The target is the large ribosomal subunit protein eL30 from Euryarchaeota, and the binder is a nanobody.

Target sequence: MDVNREIKRTVDTGKVILGTNKSINSLKTGNAKMIIYTQNCPKSIKEDILYYSKISSIPILEFGGTSLELGTVCGKPFLVSVMAVMSPGESNILSGGKVYGN

Starting binder, numbered straight along the chain: EVQLQESGGGLVQAGGSLRLSCAASGRTLSLSVYGWFRQAPGKEREFVAEIEDNKDKIYYADSVKGRFTISRDNAKNTVYLQMNSLKPEDTAVYYCAAAELEEGSKLYWGQGTQVTVSS

Computed backbone of the complex, before any changes:
């Protein structure tokens, strides 16, 4: 899987939430299909994502790049550290996620 | 606001070296991450290198590790990309990017500088 291309396809053809607080809220409510976070995401935020992913059984994917790269991959003029996939659209992004601790 | 100007591109033979510069001007005090991207004709813009918080964290694309070195001169608000052992596949327009390292911070881009590596 080319993760960068599938993320862009998700943004273009699906539905996403960009941003840490909104993405974690979608994880807490069980509405998200997946959470994606960057390699340079702060440790405390990574710990929260892992905790709520386990509780909600929602898969997560660590993006193998930084928030600078993820913002660019999403085609946005700003940094993105955390995003939620609400609908994959035409992408295969959901096949790349994992639920840890089960 | 913030303006980024790349320089140092050009034509070089395979195996050669070039040093790119990116000078930042304007309201630069909050900038804490600088990066280089490149785009070859018909391809998507790809990550090359990034330097965060002075020199605490440096990241490179696998295709350039060991050949390229990113560095930063805070006194001059300038970031450098030293490119050694250049290959024809390194041919691209190279773009400087900068931001405050905080989620949602605006990405600033330069206009790009052409690097052409002949065999």
């Amino acid at each position: 899987m080319d993760v960068n291309r599938e993320i862009k396809r998700t943004v273009d053809t699906g539905k996403v939430i960009l941003g840490t607080n909104k993405s974690i809220n979608s994880l807490k409510t069980g509405n998200a299909k997946m959470i994606i976070y960057t390699q340079n995401c702060p440790k405390s935020i990574k710990e929260d994502i892992l905790y709520y992913s386990k509780i909600s059984s929602i898969p997560i994917l660590e993006f193998g790049g930084t928030s600078l790269e993820l913002g660019t991959v999403c085609g946005k003029p700003f940094l993105v550290s955390v995003m939620a996939v609400m609908s994959p659209g035409e992408s295969n992004i959901l096949s790349g996620g994992k639920v840890y601790g089960n | 606001e913030v303006q980024l100007q790349e320089s140092g591109g050009g034509l070089v033979q395979a195996g050669g070296s070039l040093r790119l510069s990116c000078a930042a001007s304007g309201r630069t005090l909050s900038l804490s991450v600088y990066g280089w991207f490149r785009q070859a004709p018909g391809k998507e813009r790809e990550f090359v290198a990034e330097i965060e918080d002075n020199k605490d964290k440096i990241y490179y694309a696998d295709s350039v590790k060991g050949r390229f070195t990113i560095s930063r001169d805070n006194a001059k608000n300038t970031v450098y990309l030293q490119m050694n052992s250049l290959k024809p596949e390194d041919t691209a327009v190279y773009y400087c990017a900068a931001a405050e390292l905080e989620e949602g911070s605006k990405l600033y881009w330069g206009q790009g500088t052409q690097v052409t590596v002949s065999s």

Every structure and every verdict on binding below is a prediction computed from a modelled interface, not a measurement.

Problem: Hypothetically, would E100G + L107I make this binder worse at binding the target or better?

Solution: Better, by prediction, so both swaps carry forward. They sit in CDR3. Leu107 lies against the target's Leu68, Pro77, Phe78 and Leu79, and its backbone hydrogen-bonds the backbone of Pro77. Ile107 keeps every one of those contacts, as expected when one greasy side chain replaces another of equal size. Residue 100 makes only slight contact with the target's Leu79, as Glu or as Gly. The contacts hardly change, so they don't explain the gain or show which swap brings it.

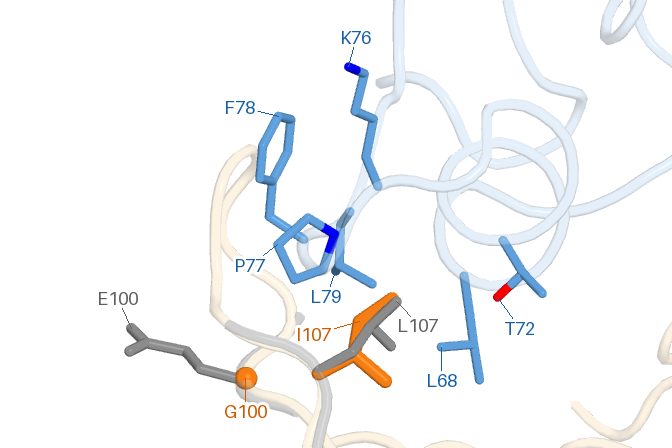
Close-up of L107I and E100G, with the old side chains gray, the new ones orange and the target's Leu68, Thr72, Lys76, Pro77, Phe78 and Leu79 blue. Each close-up shows one of several predicted models, with close polar atoms joined by dashes; a bond that most other predictions lack is treated as absent in the text.

Problem: Is binding to the target worse or better with E50H + K106F + I107V?

Solution: Far worse, the model predicts, and the best design so far stays as it is. In CDR2, Glu50 hydrogen-bonds the target's Thr66 and rests against Thr66 and Leu68. In CDR3, Lys106 lightly touches Pro77 and Phe78, next to the well-buried Ile107. With all three swaps the model finds no reliable arrangement, so the new contacts can't be read. One plausible factor is the loss of Glu50's negative charge, but the three changes can't be separated.

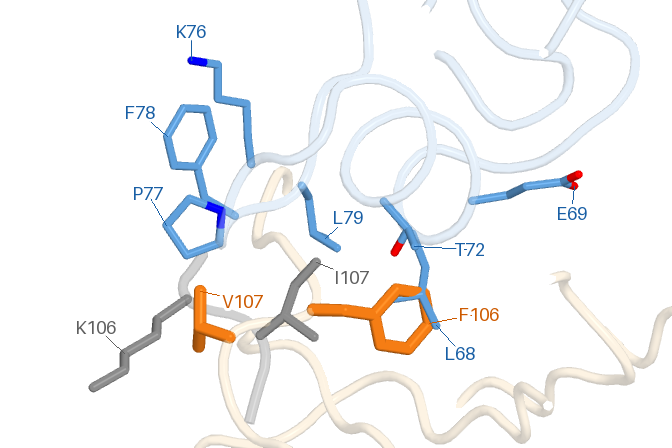
Close-up of I107V and K106F, the variant laid onto the earlier design's pose, near the target's Leu68, Glu69, Thr72, Lys76, Pro77, Phe78 and Leu79.

Problem: Before I put Y59S + I107L on the order sheet, tell me: does it hurt binding to the target?

Solution: Yes, predicted binding suffers badly, and neither swap is kept. Tyr59, in CDR2, lays its aromatic ring against the target's Thr66. Ser is far smaller and has no ring, so it probably covers less of that surface. I107L merely restores the Leu of the starting binder, which the model could place well there. That makes Y59S the likelier culprit, though the design doesn't test it alone, and its pose is too uncertain to show what is lost.

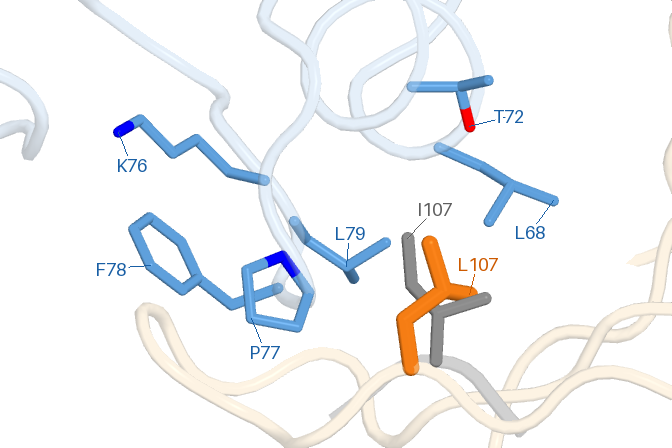
Close-up of I107L, with the target's Leu68, Thr72, Lys76, Pro77, Phe78 and Leu79.

Problem: Would the L101F + S105W variant hurt the binder's grip on the target?

Solution: Yes, it is predicted to weaken binding greatly, and the best design so far is unchanged. Both residues are in CDR3 and both meet the target's Leu79. Leu101 only grazes it, while Ser105 bonds to it backbone to backbone. Phe and especially Trp are much bulkier than what they replace, and that bulk may not fit where the loop runs so close to the target. The model offers no trustworthy pose to confirm this.

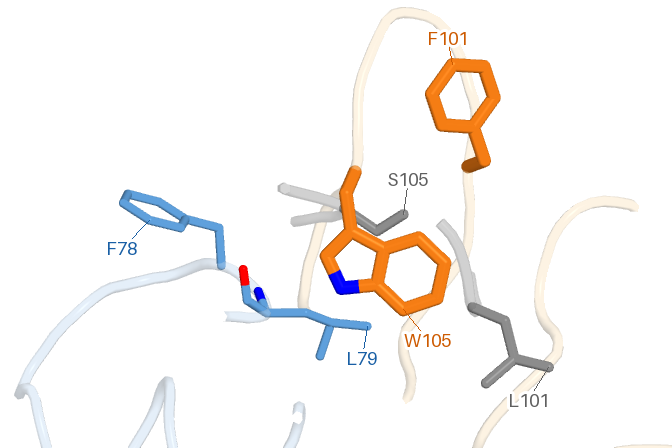
Close-up of S105W and L101F, the variant laid onto the earlier design's pose, near the target's Phe78 and Leu79.

Problem: Hypothetically, would Y59N + L101R + S105T make this binder worse at binding the target or better?

Solution: Worse, by prediction, though the drop is smaller than in the three designs before it. The swaps are dropped. Asn59 only brushes the target's Thr66, where Tyr59 rests firmly against it; a small polar side chain plausibly covers less than an aromatic ring. Arg101 touches Leu79 as lightly as Leu101 does, and Thr105 keeps the backbone bond to Leu79. Elsewhere, the binder's Glu50 loses its packing on Leu68, and Glu52 its hydrogen bond to Asn40.

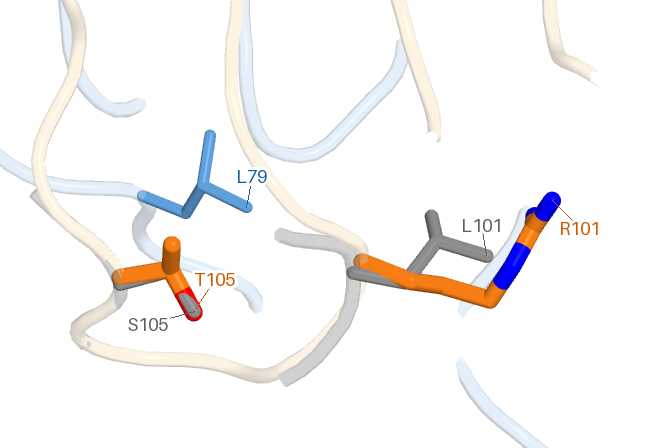
Close-up of S105T and L101R, with the target's Leu79.

Problem: Is binding to the target worse or better with G35R + E50D?

Solution: Far worse, in the model's estimate, so Gly35 and Glu50 remain. Gly35, in CDR1, lies just close enough to graze the target's Leu68. Glu50 bonds to Thr66 and packs on Thr66 and Leu68. Asp keeps the negative charge but is shorter, while Arg puts a long, charged side chain where there was none. Crowding from Arg35 is a reasonable suspicion, but no dependable pose emerges, and the two swaps can't be told apart.

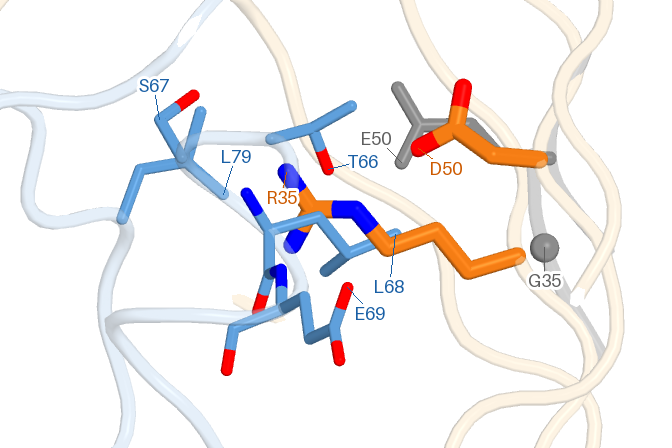
Close-up of E50D and G35R, the variant laid onto the earlier design's pose, near the target's Thr66, Ser67, Leu68, Glu69 and Leu79.

Problem: Before I put S30I + E102R on the order sheet, tell me: does it hurt binding to the target?

Solution: No, it is predicted to help, and the pair joins the best design so far. Residue 30, in CDR1, has no steady contact with the target either as Ser or as Ile. Residue 102, in CDR3, lightly touches the target's Leu79 both before and after, even though its charge flips from negative to positive. The listed contacts therefore don't explain the improvement, and the credit can't be assigned to either swap.

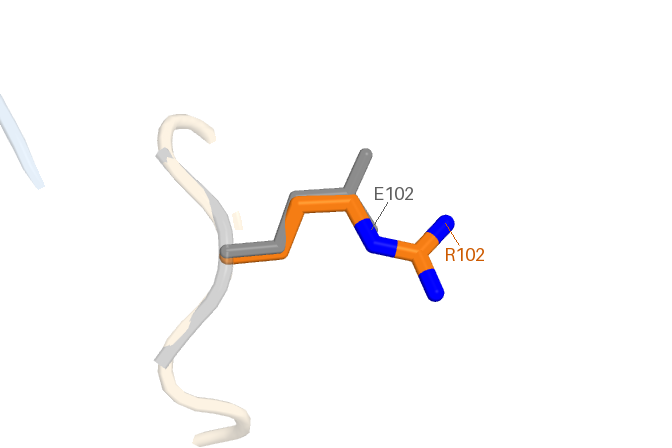
Close-up of E102R, where no target residue is close enough to be drawn.

Problem: Would the R102G + E103R variant hurt the binder's grip on the target?

Solution: Yes, the prediction is much weaker binding, and Arg102 and Glu103 stay. Glu103, in CDR3, is a busy residue. It packs on the target's Gly19, Thr20 and Ser81, and its side chain hydrogen-bonds Thr20 as well as the backbones of Thr20 and Ser81. Arg there is longer and carries the opposite charge, so it probably can't replace that bonding. Arg102 is lost at the same time, and the pose is too unsure to divide the blame.

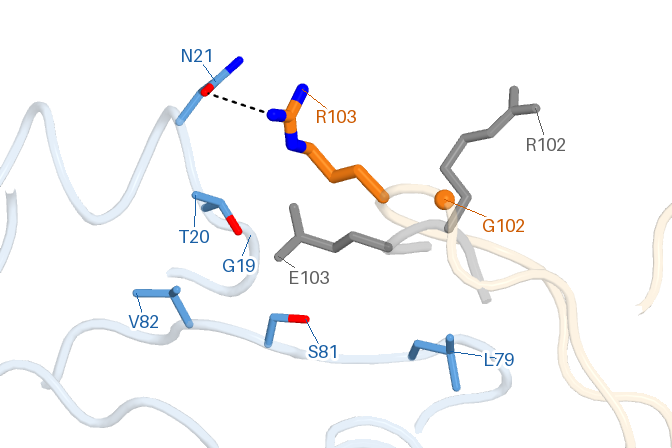
Close-up of E103R and R102G, with the target's Gly19, Thr20, Asn21, Leu79, Ser81 and Val82.

Problem: Hypothetically, would Y59E + I107N make this binder worse at binding the target or better?

Solution: Far worse, by prediction, and the best design so far holds its place. By now Tyr59 packs on the target's Gln39 as well as Thr66, while Ile107 sits among Leu68, Pro77, Phe78 and Leu79. This design replaces an aromatic side chain with a charged one and a greasy one with a polar one. Asn is likely a poor match for such a water-shy patch. The model reaches no firm pose, so each swap's share of the loss stays unknown.

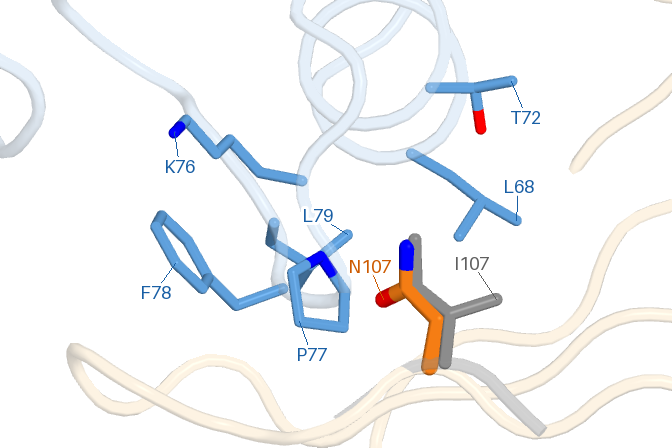
Close-up of I107N, with the target's Leu68, Thr72, Lys76, Pro77, Phe78 and Leu79.

Problem: Is binding to the target worse or better with E52R + L101P + K106T?

Solution: Better, the model predicts, and all three swaps carry forward. In CDR2, Glu52 hydrogen-bonds the target's Asn40; Arg52 bonds to Ser67 instead. In CDR3, Pro101 still only grazes Leu79, and Thr106 still lightly touches Pro77 and Phe78. Elsewhere, the binder's Val33 now packs on Leu68, while Tyr59 gives up Gln39 but keeps Thr66. Arg52's longer reach may account for its new partner, but the gain belongs to the three swaps together.

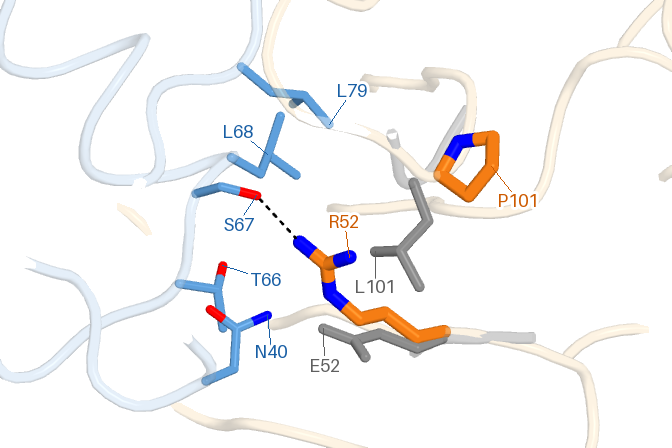
Close-up of E52R and L101P, with the target's Asn40, Thr66, Ser67, Leu68 and Leu79.

Problem: Before I put G35W + G104W on the order sheet, tell me: does it hurt binding to the target?

Solution: Yes, predicted binding falls steeply, and both Gly residues are kept. Gly35 grazes the target's Leu68 from CDR1. Gly104, in CDR3, pairs with Leu79 backbone to backbone. Each is swapped from the smallest residue to the largest, at a spot already close to the target. Plain lack of room is the likely trouble, although the model's pose is too uncertain to show a clash or to say which Trp matters more.

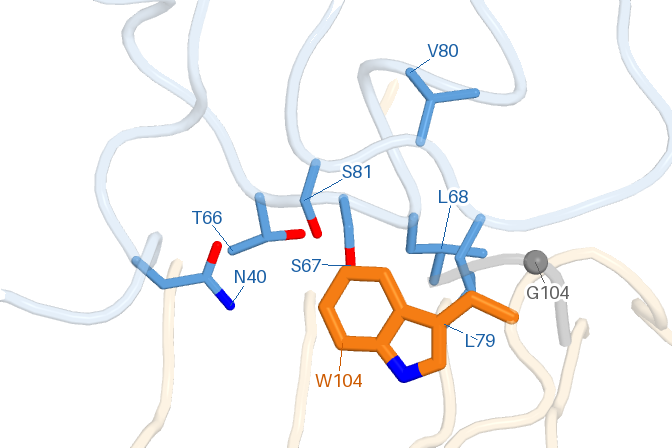
Close-up of G104W, the variant laid onto the earlier design's pose, near the target's Asn40, Thr66, Ser67, Leu68, Leu79, Val80 and Ser81.

Problem: Would the G100N + S105P + T106V variant hurt the binder's grip on the target?

Solution: Yes, it is expected to weaken binding greatly, so none of the three is adopted. All are in CDR3. Gly100 and Thr106 make only light contacts, with the target's Leu79 and with Pro77 and Phe78 respectively. Ser105 does more, packing on Leu79 and bonding to its backbone through its own. Pro has no backbone N–H, which may cost the loop that bond. With no settled pose, this remains a guess, and the other two swaps may contribute.

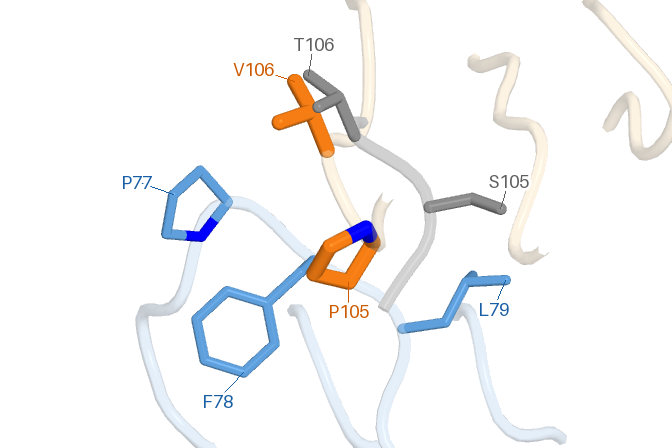
Close-up of S105P and T106V, with the target's Pro77, Phe78 and Leu79.

Problem: Hypothetically, would S32G + R52K make this binder worse at binding the target or better?

Solution: Far worse, by prediction, and Ser32 and Arg52 stay. Here the model does give a pose. Arg52 hydrogen-bonds the target's Ser67, but Lys52 has no steady contact at all, despite the same positive charge. Charge alone, then, doesn't seem to be enough at this CDR2 position. Residue 32, in CDR1, doesn't steadily touch the target in either form. Glu103 even gains a bond to the backbone of Ser81, so the contacts account for only part of so large a drop.

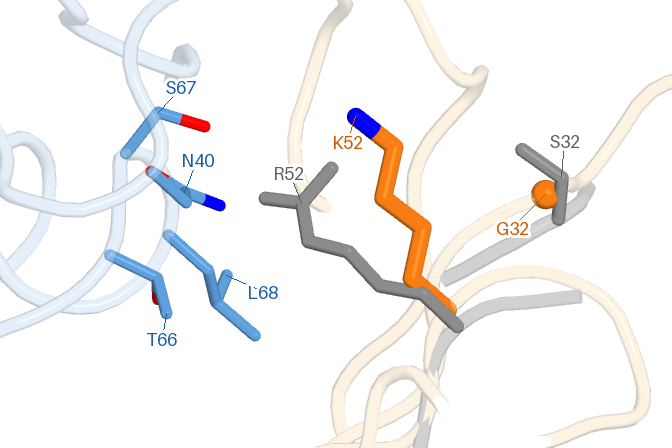
Close-up of R52K and S32G, with the target's Asn40, Thr66, Ser67 and Leu68.

Problem: Is binding to the target worse or better with P101V + G104D + S105T?

Solution: Far worse, in the model's view, and the best design so far is untouched. Asp104 has no steady contact, so Gly104's backbone bond to the target's Leu79 is gone. Its neighbor Glu103 also loses its packing on Gly19 and its hydrogen bonds to Thr20. Thr105 keeps Ser105's contacts with Leu79, and Val101 still grazes that residue. G104D looks the most suspect, perhaps because Asp adds size and charge where Gly has neither, but it isn't tested alone.

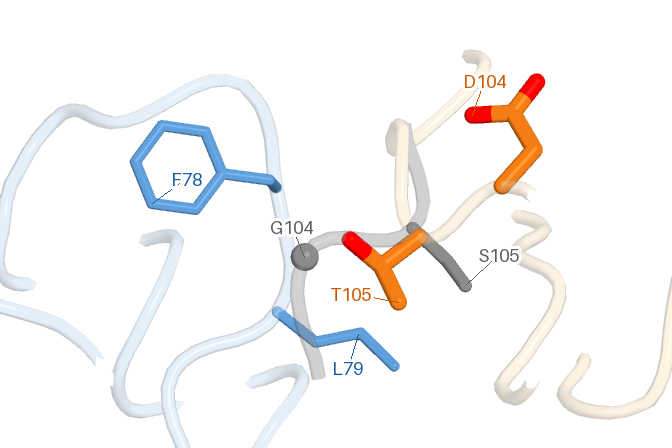
Close-up of S105T and G104D, with the target's Phe78 and Leu79.

Problem: Before I put G104T + S105T on the order sheet, tell me: does it hurt binding to the target?

Solution: Yes, binding is predicted to suffer badly, and Gly104 and Ser105 remain. These CDR3 neighbors both bond to the backbone of the target's Leu79 through their own backbones, and Ser105 also packs on it. Thr is only modestly larger than Ser, but it is a clear step up from Gly. Added bulk at 104 is therefore the likelier problem, an inference only, since the model can't place this variant with confidence.

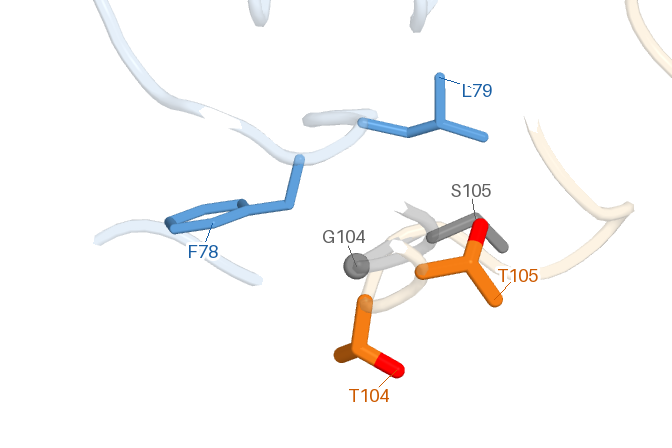
Close-up of S105T and G104T, with the target's Phe78 and Leu79.

Problem: Would the R102W + E103N variant hurt the binder's grip on the target?

Solution: Yes, the model expects a much weaker grip, and both swaps are dropped. Asn103 still hydrogen-bonds the target's Thr20 and now Ser81 too. It gives up Glu103's bond to the backbone of Thr20, along with the packing on Gly19, Thr20 and Ser81. Asn is shorter and uncharged, which may be why it covers less here. Trp102 touches Leu79 as lightly as Arg102 does, so its contacts reveal no fault, though they don't clear it either.

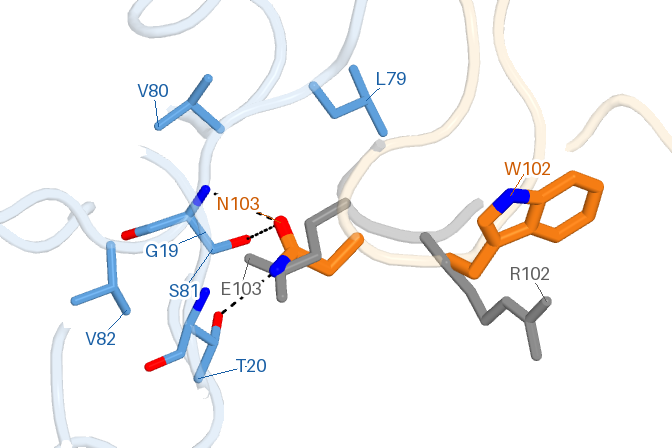
Close-up of E103N and R102W, with the target's Gly19, Thr20, Leu79, Val80, Ser81 and Val82.

Problem: Hypothetically, would R102I + T106M make this binder worse at binding the target or better?

Solution: Far worse, by prediction, so Arg102 and Thr106 are retained. On contacts alone this is a surprise. Met106 packs on the target's Pro77, where Thr106 only touches it lightly, and Ile102 still grazes Leu79. Losing the positive charge of Arg102 may matter, but no listed contact shows how. The lesson is a modest one: an extra greasy contact at the rim doesn't guarantee a better prediction.

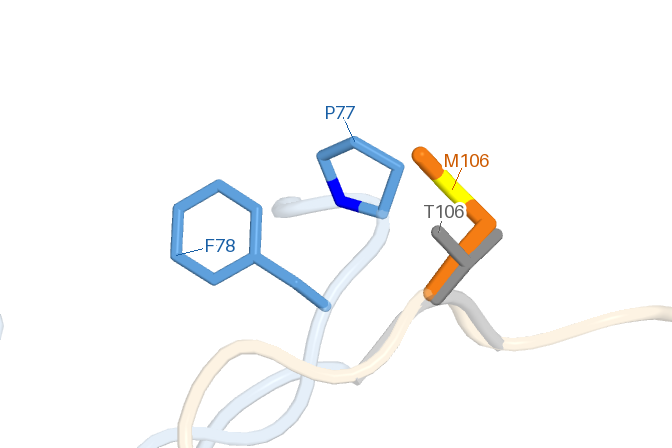
Close-up of T106M, with the target's Pro77 and Phe78.

Problem: Is binding to the target worse or better with E103F + S105P + I107P?

Solution: Far worse, the model predicts, and the best design so far stands. The design changes three CDR3 residues that all hold the target: Glu103 at Gly19, Thr20 and Ser81, Ser105 at Leu79, and Ile107 at Leu68, Pro77, Phe78 and Leu79. Phe can't form Glu's side-chain hydrogen bonds, and that alone could be costly. Two Pro residues arrive with it, no reliable pose results, and the damage can't be apportioned.

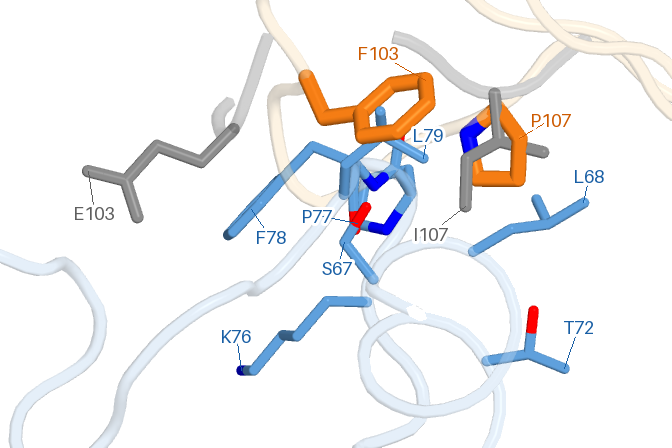
Close-up of I107P and E103F, the variant laid onto the earlier design's pose, near the target's Ser67, Leu68, Thr72, Lys76, Pro77, Phe78 and Leu79.

Problem: Before I put E103M + I107V on the order sheet, tell me: does it hurt binding to the target?

Solution: Yes, predicted binding drops sharply, and neither swap is kept. Val107 holds every contact Ile107 has, including the backbone bond to the target's Pro77. Met103 still packs on Thr20 and Ser81, but it loses Gly19 and all of Glu103's hydrogen bonds, which its greasy side chain can't be expected to replace. Val33 also comes away from Leu68. The contacts point to E103M as the main cause, without proving it.

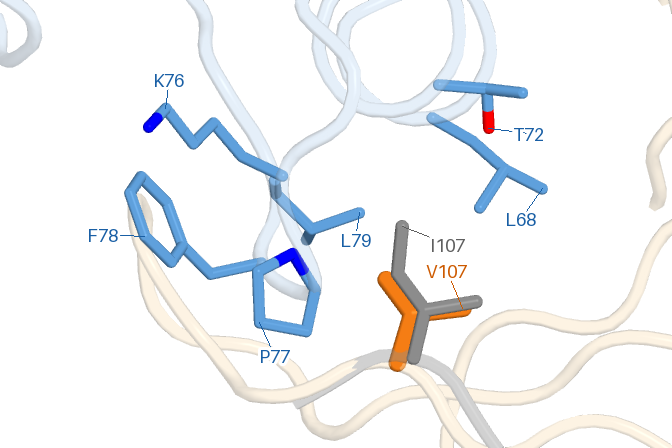
Close-up of I107V, with the target's Leu68, Thr72, Lys76, Pro77, Phe78 and Leu79.

Problem: Which design finishes best, and what does this target want from a binder?

Solution: The best overall is the design that gained E52R + L101P + K106T, on top of E100G + L107I and S30I + E102R. It is predicted to bind far better than the starting binder.

Final binder: EVQLQESGGGLVQAGGSLRLSCAASGRTLILSVYGWFRQAPGKEREFVAEIRDNKDKIYYADSVKGRFTISRDNAKNTVYLQMNSLKPEDTAVYYCAAAGPREGSTIYWGQGTQVTVSS

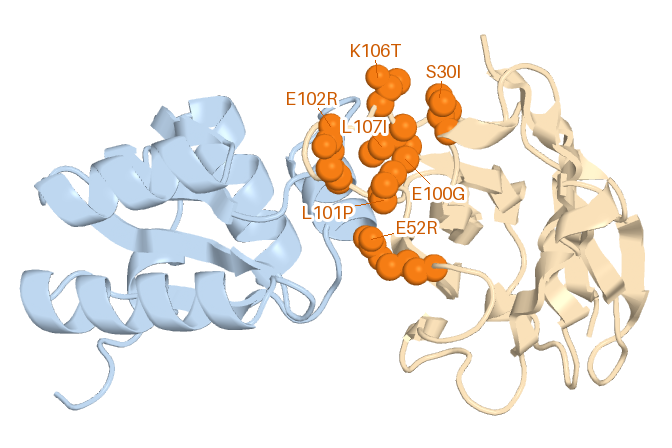
The whole final complex, with the target pale blue, the binder pale orange and the side chains that differ from the start shown as orange spheres.

The predictions favor a greasy, branched side chain at 107, set among the target's Leu68, Pro77, Phe78 and Leu79. Ile serves in the best design and Leu in the starting one. Val keeps the contacts but appears only in designs that fall, while Asn and Pro come with large losses.

At 103 they favor Glu, which both packs and hydrogen-bonds around Gly19, Thr20 and Ser81. Arg, Asn, Phe and Met all coincide with large losses, always alongside another swap.

At 104 they favor Gly, whose backbone meets Leu79; Trp, Asp and Thr all go with steep drops. Ser at 105 is the safe choice. Thr can keep its contacts but never appears in an improved design, and Trp and Pro fare badly in company.

In CDR2, they favor Glu at 50 and an aromatic Tyr at 59, both against Thr66, and Arg at 52 to reach Ser67. Lys at 52 loses that bond. In CDR1, Gly35 is best left small.

Arg102 belongs to the best design, and every design that removes it falls, yet its light contact doesn't explain why. Positions 30, 100, 101 and 106 touch the target little or not at all, and their swaps were only ever judged in groups, so advice there stays tentative. What to avoid, on these predictions, is bulk at the tight Gly positions, lost hydrogen bonds at 103 and polar side chains at 107.